Designing a Minibinder Against a Yeast DNA Repair Protein

How can a small helical protein hold a surface that is greasy in the middle and charged at the edges? This site on 6-O-methylguanine-DNA methyltransferase from Saccharomycetales sets leucines and a proline between basic side chains on one side and an acidic loop on the other. A binder must cover the nonpolar patch without stranding those charges.

The target sequence: MPSQESQAFYIAVYELCQTIPTGRVTTYGHIALLAGAPANSRQVGTALKTLTTNPNHEFNTSNVPWWRVISSQGKVSLRGKDEMRQQQEKLEQEGVEVTQNGLDKYNIKLSEFGWFEGDEE

The starting binder, 93 residues long: EEPFDFEDFRRRMYRRIRDLYDGFFSIEEPTDETLAEFEAEYEALLAELKAAAAKLKELDADDDDLDDVYDIVGFLQYYRRRYRRRYRRYRRR

Folding the sequences together gives this model.
Amino acid sequence: MPSQESQAFYIAVYELCQTIPTGRVTTYGHIALLAGAPANSRQVGTALKTLTTNPNHEFNTSNVPWWRVISSQGKVSLRGKDEMRQQQEKLEQEGVEVTQNGLDKYNIKLSEFGWFEGDEE
Amino acid sequence: EEPFDFEDFRRRMYRRIRDLYDGFFSIEEPTDETLAEFEAEYEALLAELKAAAAKLKELDADDDDLDDVYDIVGFLQYYRRRYRRRYRRYRRR
């Protein structure tokens, strides 16, 4: 099922996520861009949702800061209410302001907390 | 009453933005004129993306489709920042 290219892409996504500074967020689209596949933002989301909780794996939910990746609209992930609450909690622990705009609707000001670096020339 | 082919729109926009980037980054000596041309193309593409987002909202489209449009905006804005940074570095030499 996962091809060699898909596995390499997942590894790139995880490693790029590990470069996001504490207290900052970026978007699925920006990670896709840094990974060399700017049209593949949905695949970045899939890679992050595929993370195992098993700490014996090289990349897992403890060592990849998946909570620092949000939508380009500034929304906390809408995939799974428990994950959304966990994401909010982890971000607030890092000093990122998370605003609730309705039931299960959380936003972050990308103008204040956004990180869009990583490809310096 | 033509259906809006969003996937086709999405593919075309990524190609156009890449072509914009490659075209303007091939210019060895950016000038005030090339910067102005880049900014004009940027504004035209941004307007098309805003119109697509508005149309998707009218059609009550999936939030995932709106996220796709804003991802393209992010891609366009990334190249704009890089071109403007390159222009400033060149002008300082």
């Amino acid at each position: 099922m996962p091809s060699q290219e898909s596995q390499a892409f997942y590894i790139a996504v995880y490693e790029l996520c590990q470069t996001i500074p504490t207290g900052r967020v970026t978007t699925y689209g920006h990670i896709a861009l840094l990974a060399g596949a700017p049209a593949n933002s949905r695949q970045v989301g899939t890679a992050l949702k595929t993370l195992t909780t098993n700490p014996n794996h090289e990349f897992n939910t403890s060592n990849v800061p998946w909570w620092r990746v949000i939508s380009s609209q500034g929304k906390v992930s809408l995939r799974g209410k428990d994950e959304m609450r966990q994401q909010q909690e982890k971000l607030e622990q890092e000093g990122v302001e998370v605003t609730q705009n309705g039931l299960d609707k959380y936003n972050i000001k990308l103008s204040e907390f956004g990180w869009f670096e990583g490809d310096e020339e | 009453e033509e259906p809006f082919d969003f996937e086709d729109f999405r593919r075309r926009m990524y190609r156009r933005i890449r072509d914009l980037y490659d075209g303007f980054f091939s210019i060895e000596e950016p000038t005030d004129e090339t910067l102005a041309e880049f900014e004009a193309e940027y504004e035209a593409l941004l307007a098309e993306l805003k119109a697509a987002a508005a149309k998707l909202k009218e059609l009550d489209a999936d939030d995932d489709d709106l996220d796709d449009v804003y991802d393209i905006v992010g891609f366009l804005q990334y190249y704009r920042r890089r071109y403007r940074r390159r222009y400033r570095r060149y002008r300082r030499r």

Every structure here is computed, as is every verdict on whether binding rises, falls or holds; nothing is measured. Each step mutates the current lead, the best design so far.

The binder's L66, in helix 3, only grazes the target's Q73. Which direction does binding move with L66->F?

Result: Nowhere; predicted binding stays about flat, and the lead is unchanged. The ring also just grazes Q73, so its bulk seems to buy nothing. The binder's R10 now sits near the like charge of the target's R42.

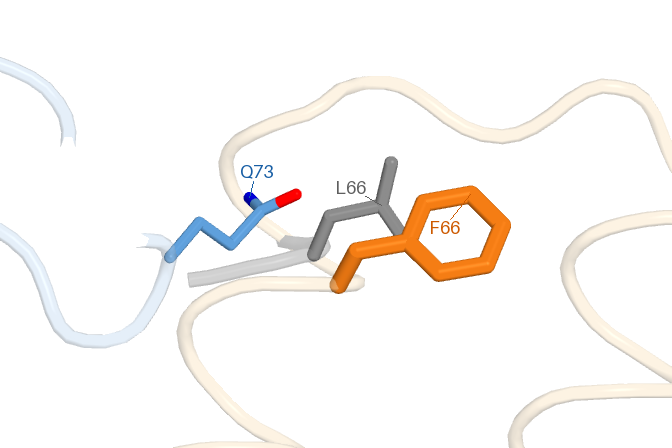
L66->F beside the target's Q73, with the old side chain gray, the new one orange and target residues blue. Here and below, any dashes link polar atoms that lie close in one sampled model; the text counts only contacts that most of the models share.

The binder's D63, in helix 3, forms a salt bridge with the target's K75. Is the D63->W variant a better, worse or equivalent binder?

Result: A worse binder, by prediction, so D63 stays. The variant cannot be placed reliably on the target. Tryptophan carries no charge to pair with lysine, a likely cause.

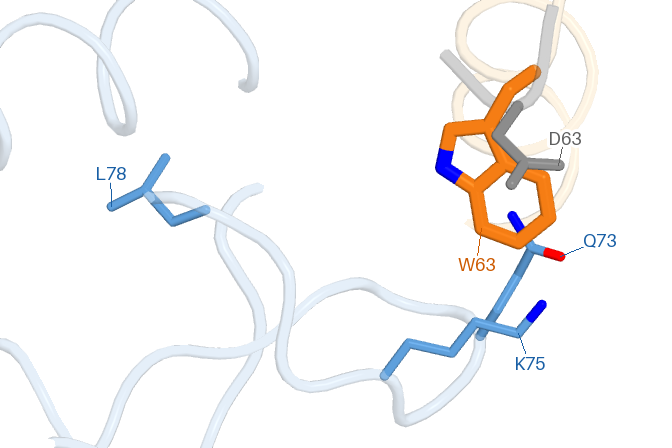
D63->W near the target's Q73, K75 and L78.

In binder helix 3, D68 pairs with the target's R42, and R89 hydrogen-bonds to the backbone of the target's E121. Would D68->G with R89->G hurt the binder's grip?

Result: Yes, predicted binding weakens, and both are dropped. No dependable pose emerges. Glycine removes each side chain's interaction and tends to loosen helices, but the blame cannot be divided.

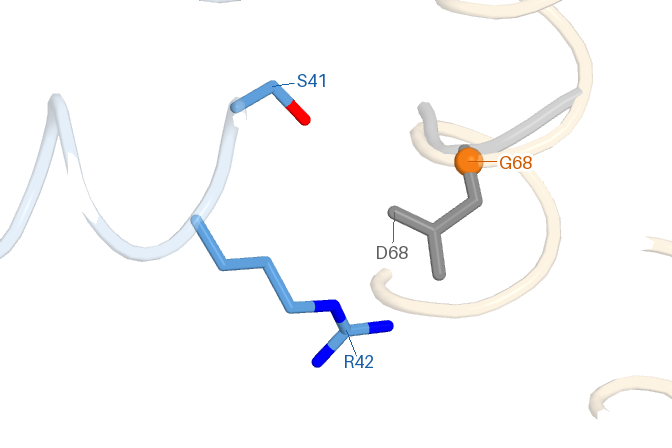
D68->G, laid onto the earlier design's pose, with the target's S41 and R42.

E1, in the binder's opening loop, has no lasting contact with the target. Tighter or looser binding after E1->M?

Result: Tighter, as modelled, and M1 joins the lead. Methionine makes no lasting contact either, so the contacts do not explain the gain.

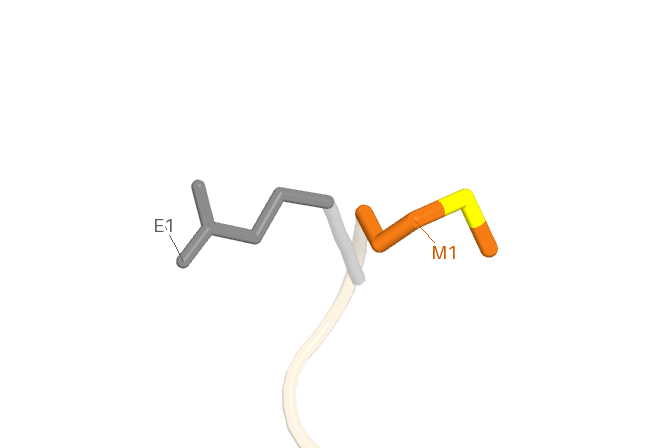
E1->M, with no target residue close enough to draw.

The binder's D65, in helix 3, also forms a salt bridge with the target's R42. Would swapping the current lead for the D65->G variant improve our hit?

Result: No, a predicted setback, so D65 stays. Glycine keeps no steady hold on the target. The lost charge pair probably matters, though a floppier helix could contribute.

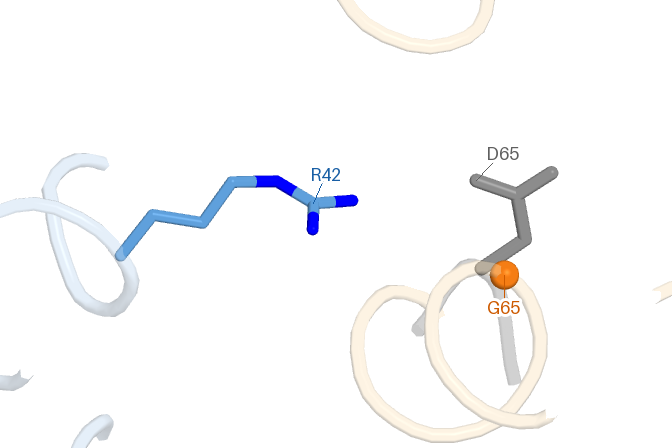
D65->G beside the target's R42.

Y14, in binder helix 1, rests against the target's P38 and A39 and hydrogen-bonds to the P38 backbone. R81, in binder helix 3, brushes the target's F116. What is the effect of Y14->F with R81->E?

Result: Strongly negative in the prediction, and neither is kept. The variant's placement is uncertain. Phenylalanine lacks the hydrogen-bonding hydroxyl, while glutamate brings negative charge toward the target's acidic loop; either or both could be responsible.

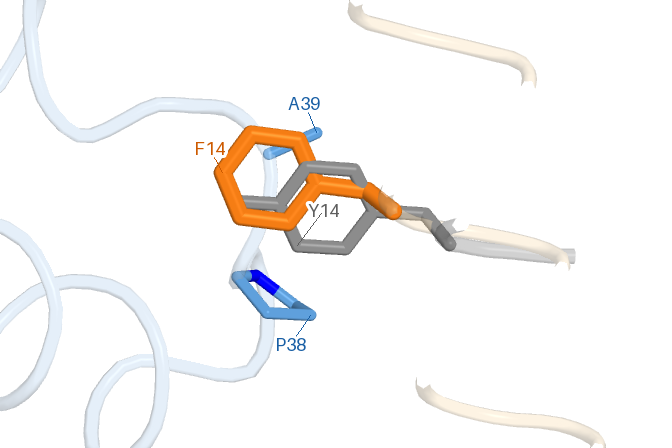
Y14->F with the target's P38 and A39.

The lead retains Y14 against the target's P38 and A39, and L66 at the fringe of the target's Q73. Which direction does binding move with Y14->L and L66->I?

Result: Upward, by prediction, and both enter the lead. L14 lies against A39 without the hydrogen bond, and I66 settles onto Q73. The binder's F75 and Y79 gain contact with the target's G29 and L33, respectively. The helices may seat more snugly, though neither mutation can be credited alone. Evidently a design can do without the Y14 hydroxyl.

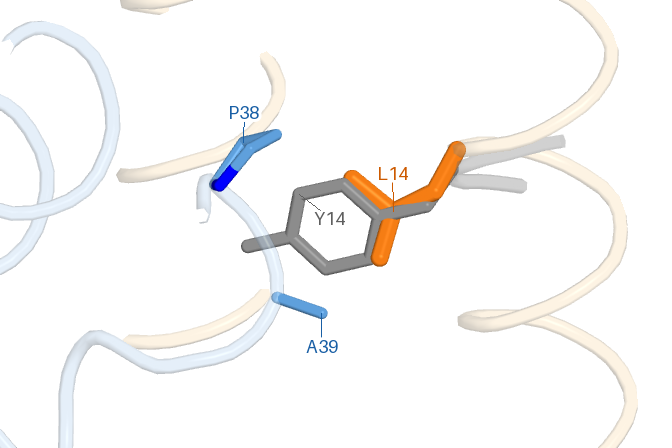
Y14->L with the target's P38 and A39.

Y21, in binder helix 1, makes no consistent contact with the target. Is the Y21->K variant better, worse or equivalent?

Result: A better binder, as computed, and K21 is carried forward. Lysine also stays clear of the target, leaving the improvement unexplained by contacts.

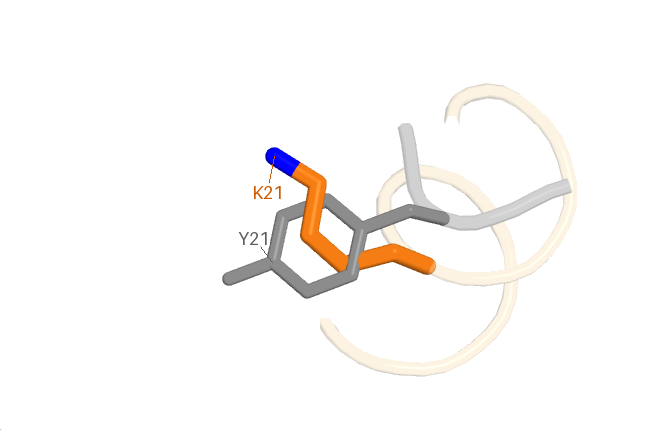
Y21->K, with no target residue near enough to show.

The binder's Y78, in helix 3, lies against the target's H30 and L33. Would Y78->A hurt the grip?

Result: Yes, predicted binding weakens greatly, so Y78 stays. The model no longer settles on a pose. A methyl group presumably leaves bare the surface that the ring covers.

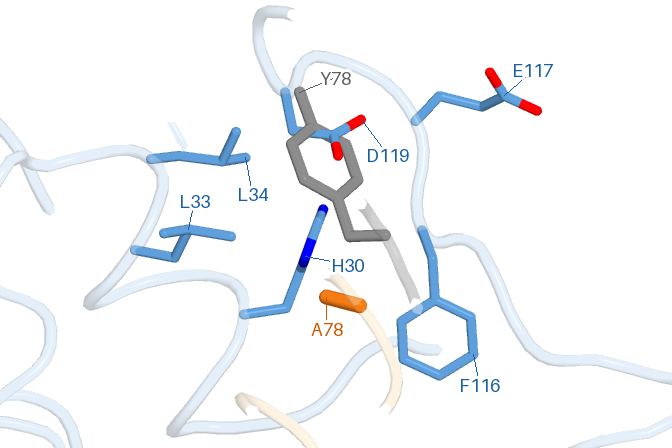
Y78->A among the target's H30, L33, L34, F116, E117 and D119.

I72 sits in binder helix 3 without steadily touching the target. Tighter or looser binding after I72->M?

Result: Tighter, in the model, and M72 joins the lead. It gains no steady target contact. Methionine generally suits helices better than branched isoleucine, but that explanation is only a guess.

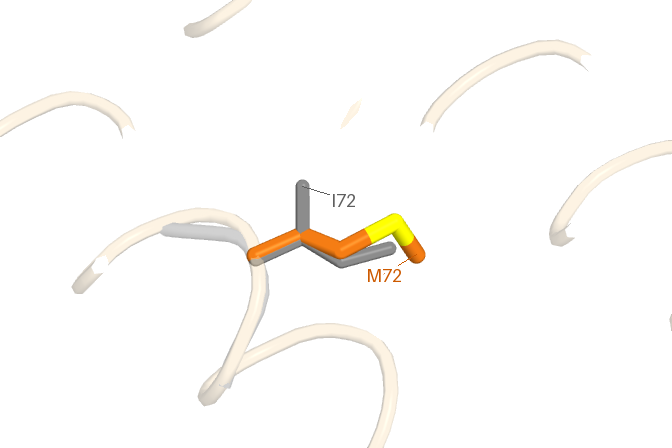
I72->M, with no target residue within drawing range.

In binder helix 3, D64 meets the target's R42 through packing, a salt bridge and a backbone hydrogen bond, while R86 has no regular target partner. Would adopting D64->F with R86->L improve our hit?

Result: Yes, a predicted improvement, and both are kept. F64 lies against R42, and L86 remains out of contact. The binder's Y78 gains hydrogen bonds to the backbone of the target's G118 and E120, and the binder's Y79 gains one to E120. An aromatic ring can pair well with arginine, especially with the binder's D65 and D68 still supplying charge, but the mutations' separate effects are unknown.

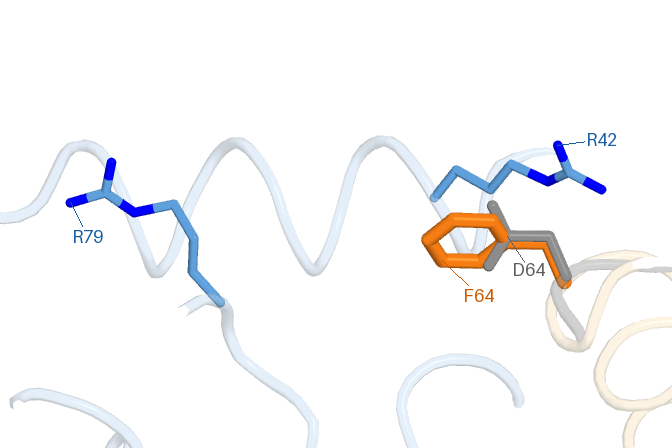
D64->F near the target's R42 and R79.

The binder's Y78 now touches the target's H30, L33, L34 and E120, alongside its new backbone hydrogen bonds. What is the effect of Y78->K?

Result: Strongly negative for predicted binding; the lead stands. No trustworthy pose is found. Lysine might seem suited to the acidic loop, but it probably cannot replace a broad ring against leucines.

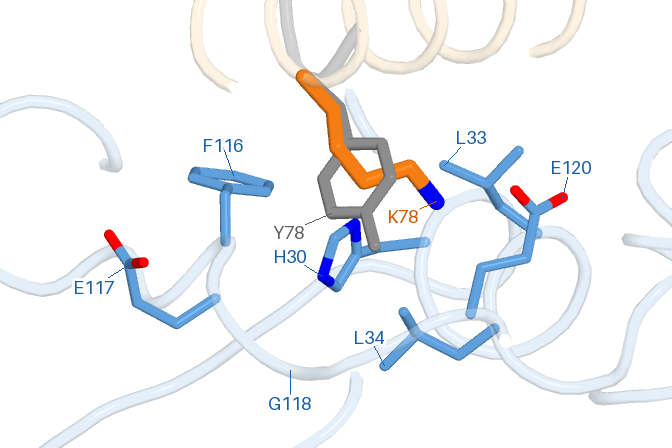
Y78->K, laid onto the earlier design's pose, with the target's H30, L33, L34, F116, E117, G118 and E120.

The binder's F75, in helix 3, covers the target's G29, L33 and P38. Which direction does binding move with F75->E?

Result: Sharply downward, by prediction, so F75 stays. The binder's position becomes uncertain. Pressing a carboxylate onto this nonpolar patch would likely strip away its water without providing a partner.

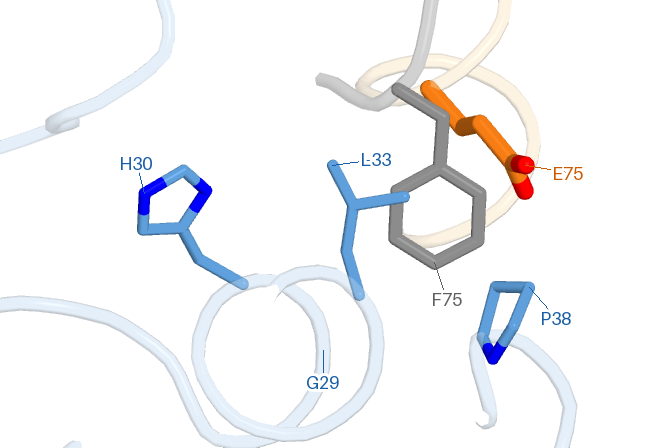
F75->E facing the target's G29, H30, L33 and P38.

The binder's I66 rests on the target's Q73. Is the I66->T variant better, worse or equivalent?

Result: A worse binder, as modelled, so I66 stays. Threonine still meets Q73, but salt bridges disappear from the binder's D65 to the target's R42 and from the binder's R82 to the target's D119. A smaller, more polar residue may let the helix shift.

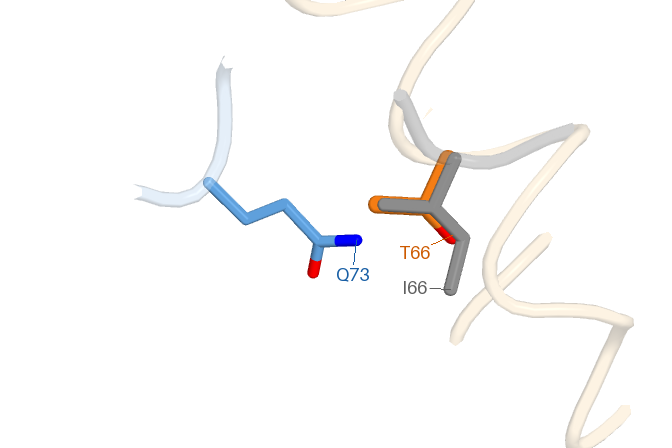
I66->T beside the target's Q73.

The binder's F75 still spans the target's G29, L33 and P38. Would F75->N hurt the grip?

Result: Yes, binding is expected to weaken, and the lead is unchanged. Asparagine reaches only L33, and the binder's Y78 loses the target's L34 and its hydrogen bonds to G118 and E120. The penalty is milder than with glutamate, suggesting that lost nonpolar cover hurts and charge hurts further.

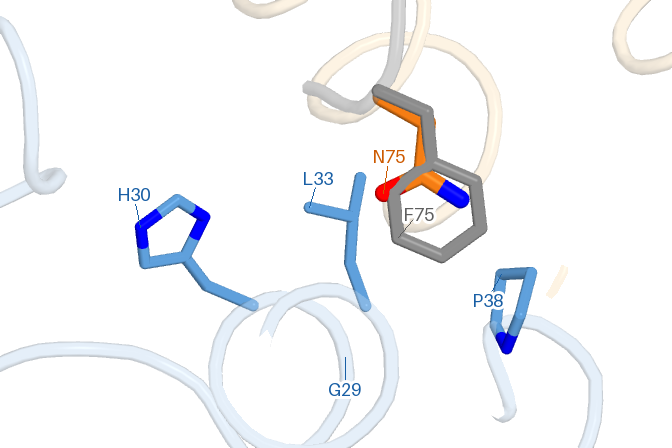
F75->N facing the target's G29, H30, L33 and P38.

The binder's R82, in helix 3, forms a salt bridge with the target's D119. Tighter or looser binding after R82->I?

Result: Looser, by prediction, so R82 stays. Isoleucine finds no steady partner, and the binder's Y78 and Y79 lose their hydrogen bonds to the target's acidic loop. The salt bridge may hold that loop within their reach.

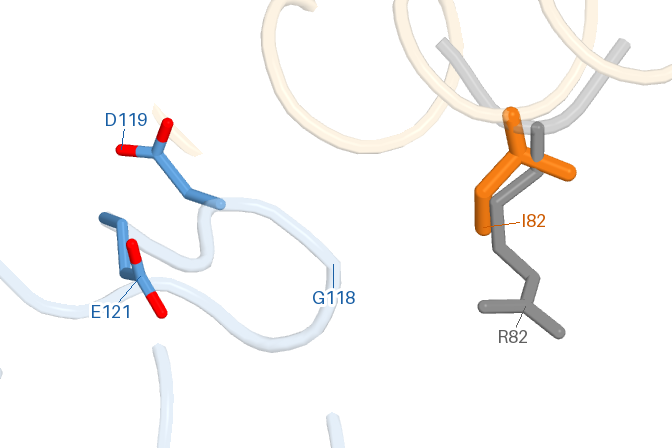
R82->I near the target's G118, D119 and E121.

The binder's Y78 still links the target's H30, L33 and L34 with the loop at G118 and E120. Would swapping the current lead for the Y78->L variant improve our hit?

Result: No, a large predicted setback, and tyrosine stays. Leucine merely skims the target's H30, L33 and F116, and the binder's Y79 loses hold of the target's E120. Taken with alanine and lysine, this suggests the position needs tyrosine's reach and flat ring, perhaps its hydroxyl too.

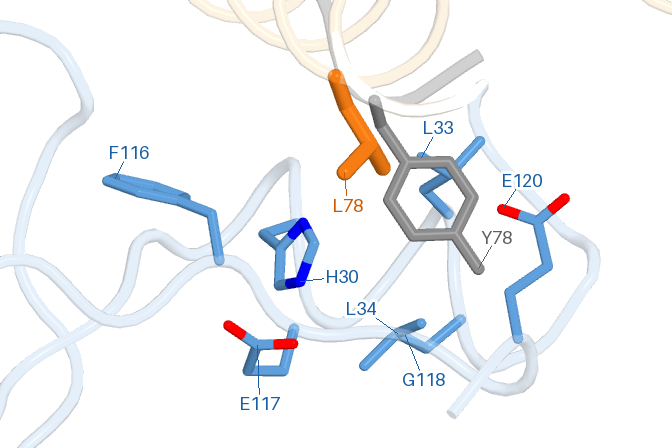
Y78->L among the target's H30, L33, L34, F116, E117, G118 and E120.

The best design overall carries E1->M, Y14->L, Y21->K, D64->F, L66->I, I72->M and R86->L. It is predicted to bind far better than the start, with a confidently modelled interface.

Its sequence: MEPFDFEDFRRRMLRRIRDLKDGFFSIEEPTDETLAEFEAEYEALLAELKAAAAKLKELDADDFDIDDVYDMVGFLQYYRRRYRRLYRRYRRR

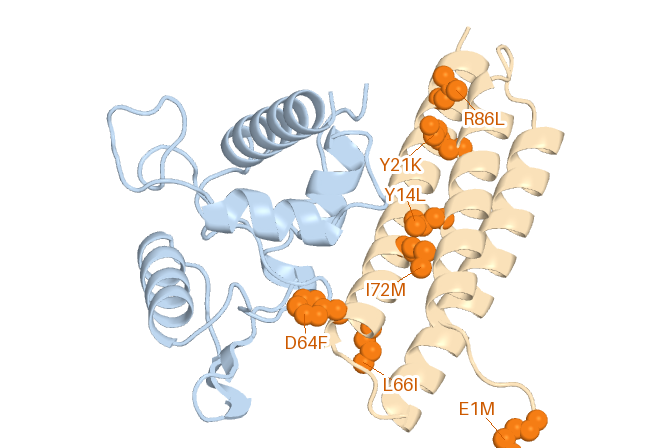
The final complex, target pale blue and binder pale orange, with side chains that differ from the start as orange spheres.

What, then, does this target want? The predictions favor a helix with aromatic side chains at its center: binder F75 over the target's G29, L33 and P38, and binder Y78 reaching from the target's H30, L33 and L34 to the acidic loop. They favor complementary charges on either side, with binder D63 facing the target's K75, binder D65 and probably D68 facing the target's R42, and binder R82 facing the target's D119.

Nonpolar side chains appear to suit the margins, with binder L14, F64 and I66 against the target's A39, R42 and Q73, respectively, although each arrives in a paired mutation. The binder's D67, Y70 and D71 also meet the target's S72, but go untested. Gains at binder positions 1, 21 and 72 show that predicted binding can improve without direct contact. Above all, the predictions argue against shrinking or charging the central aromatics, and against removing the salt bridges at binder positions 63, 65 and 82.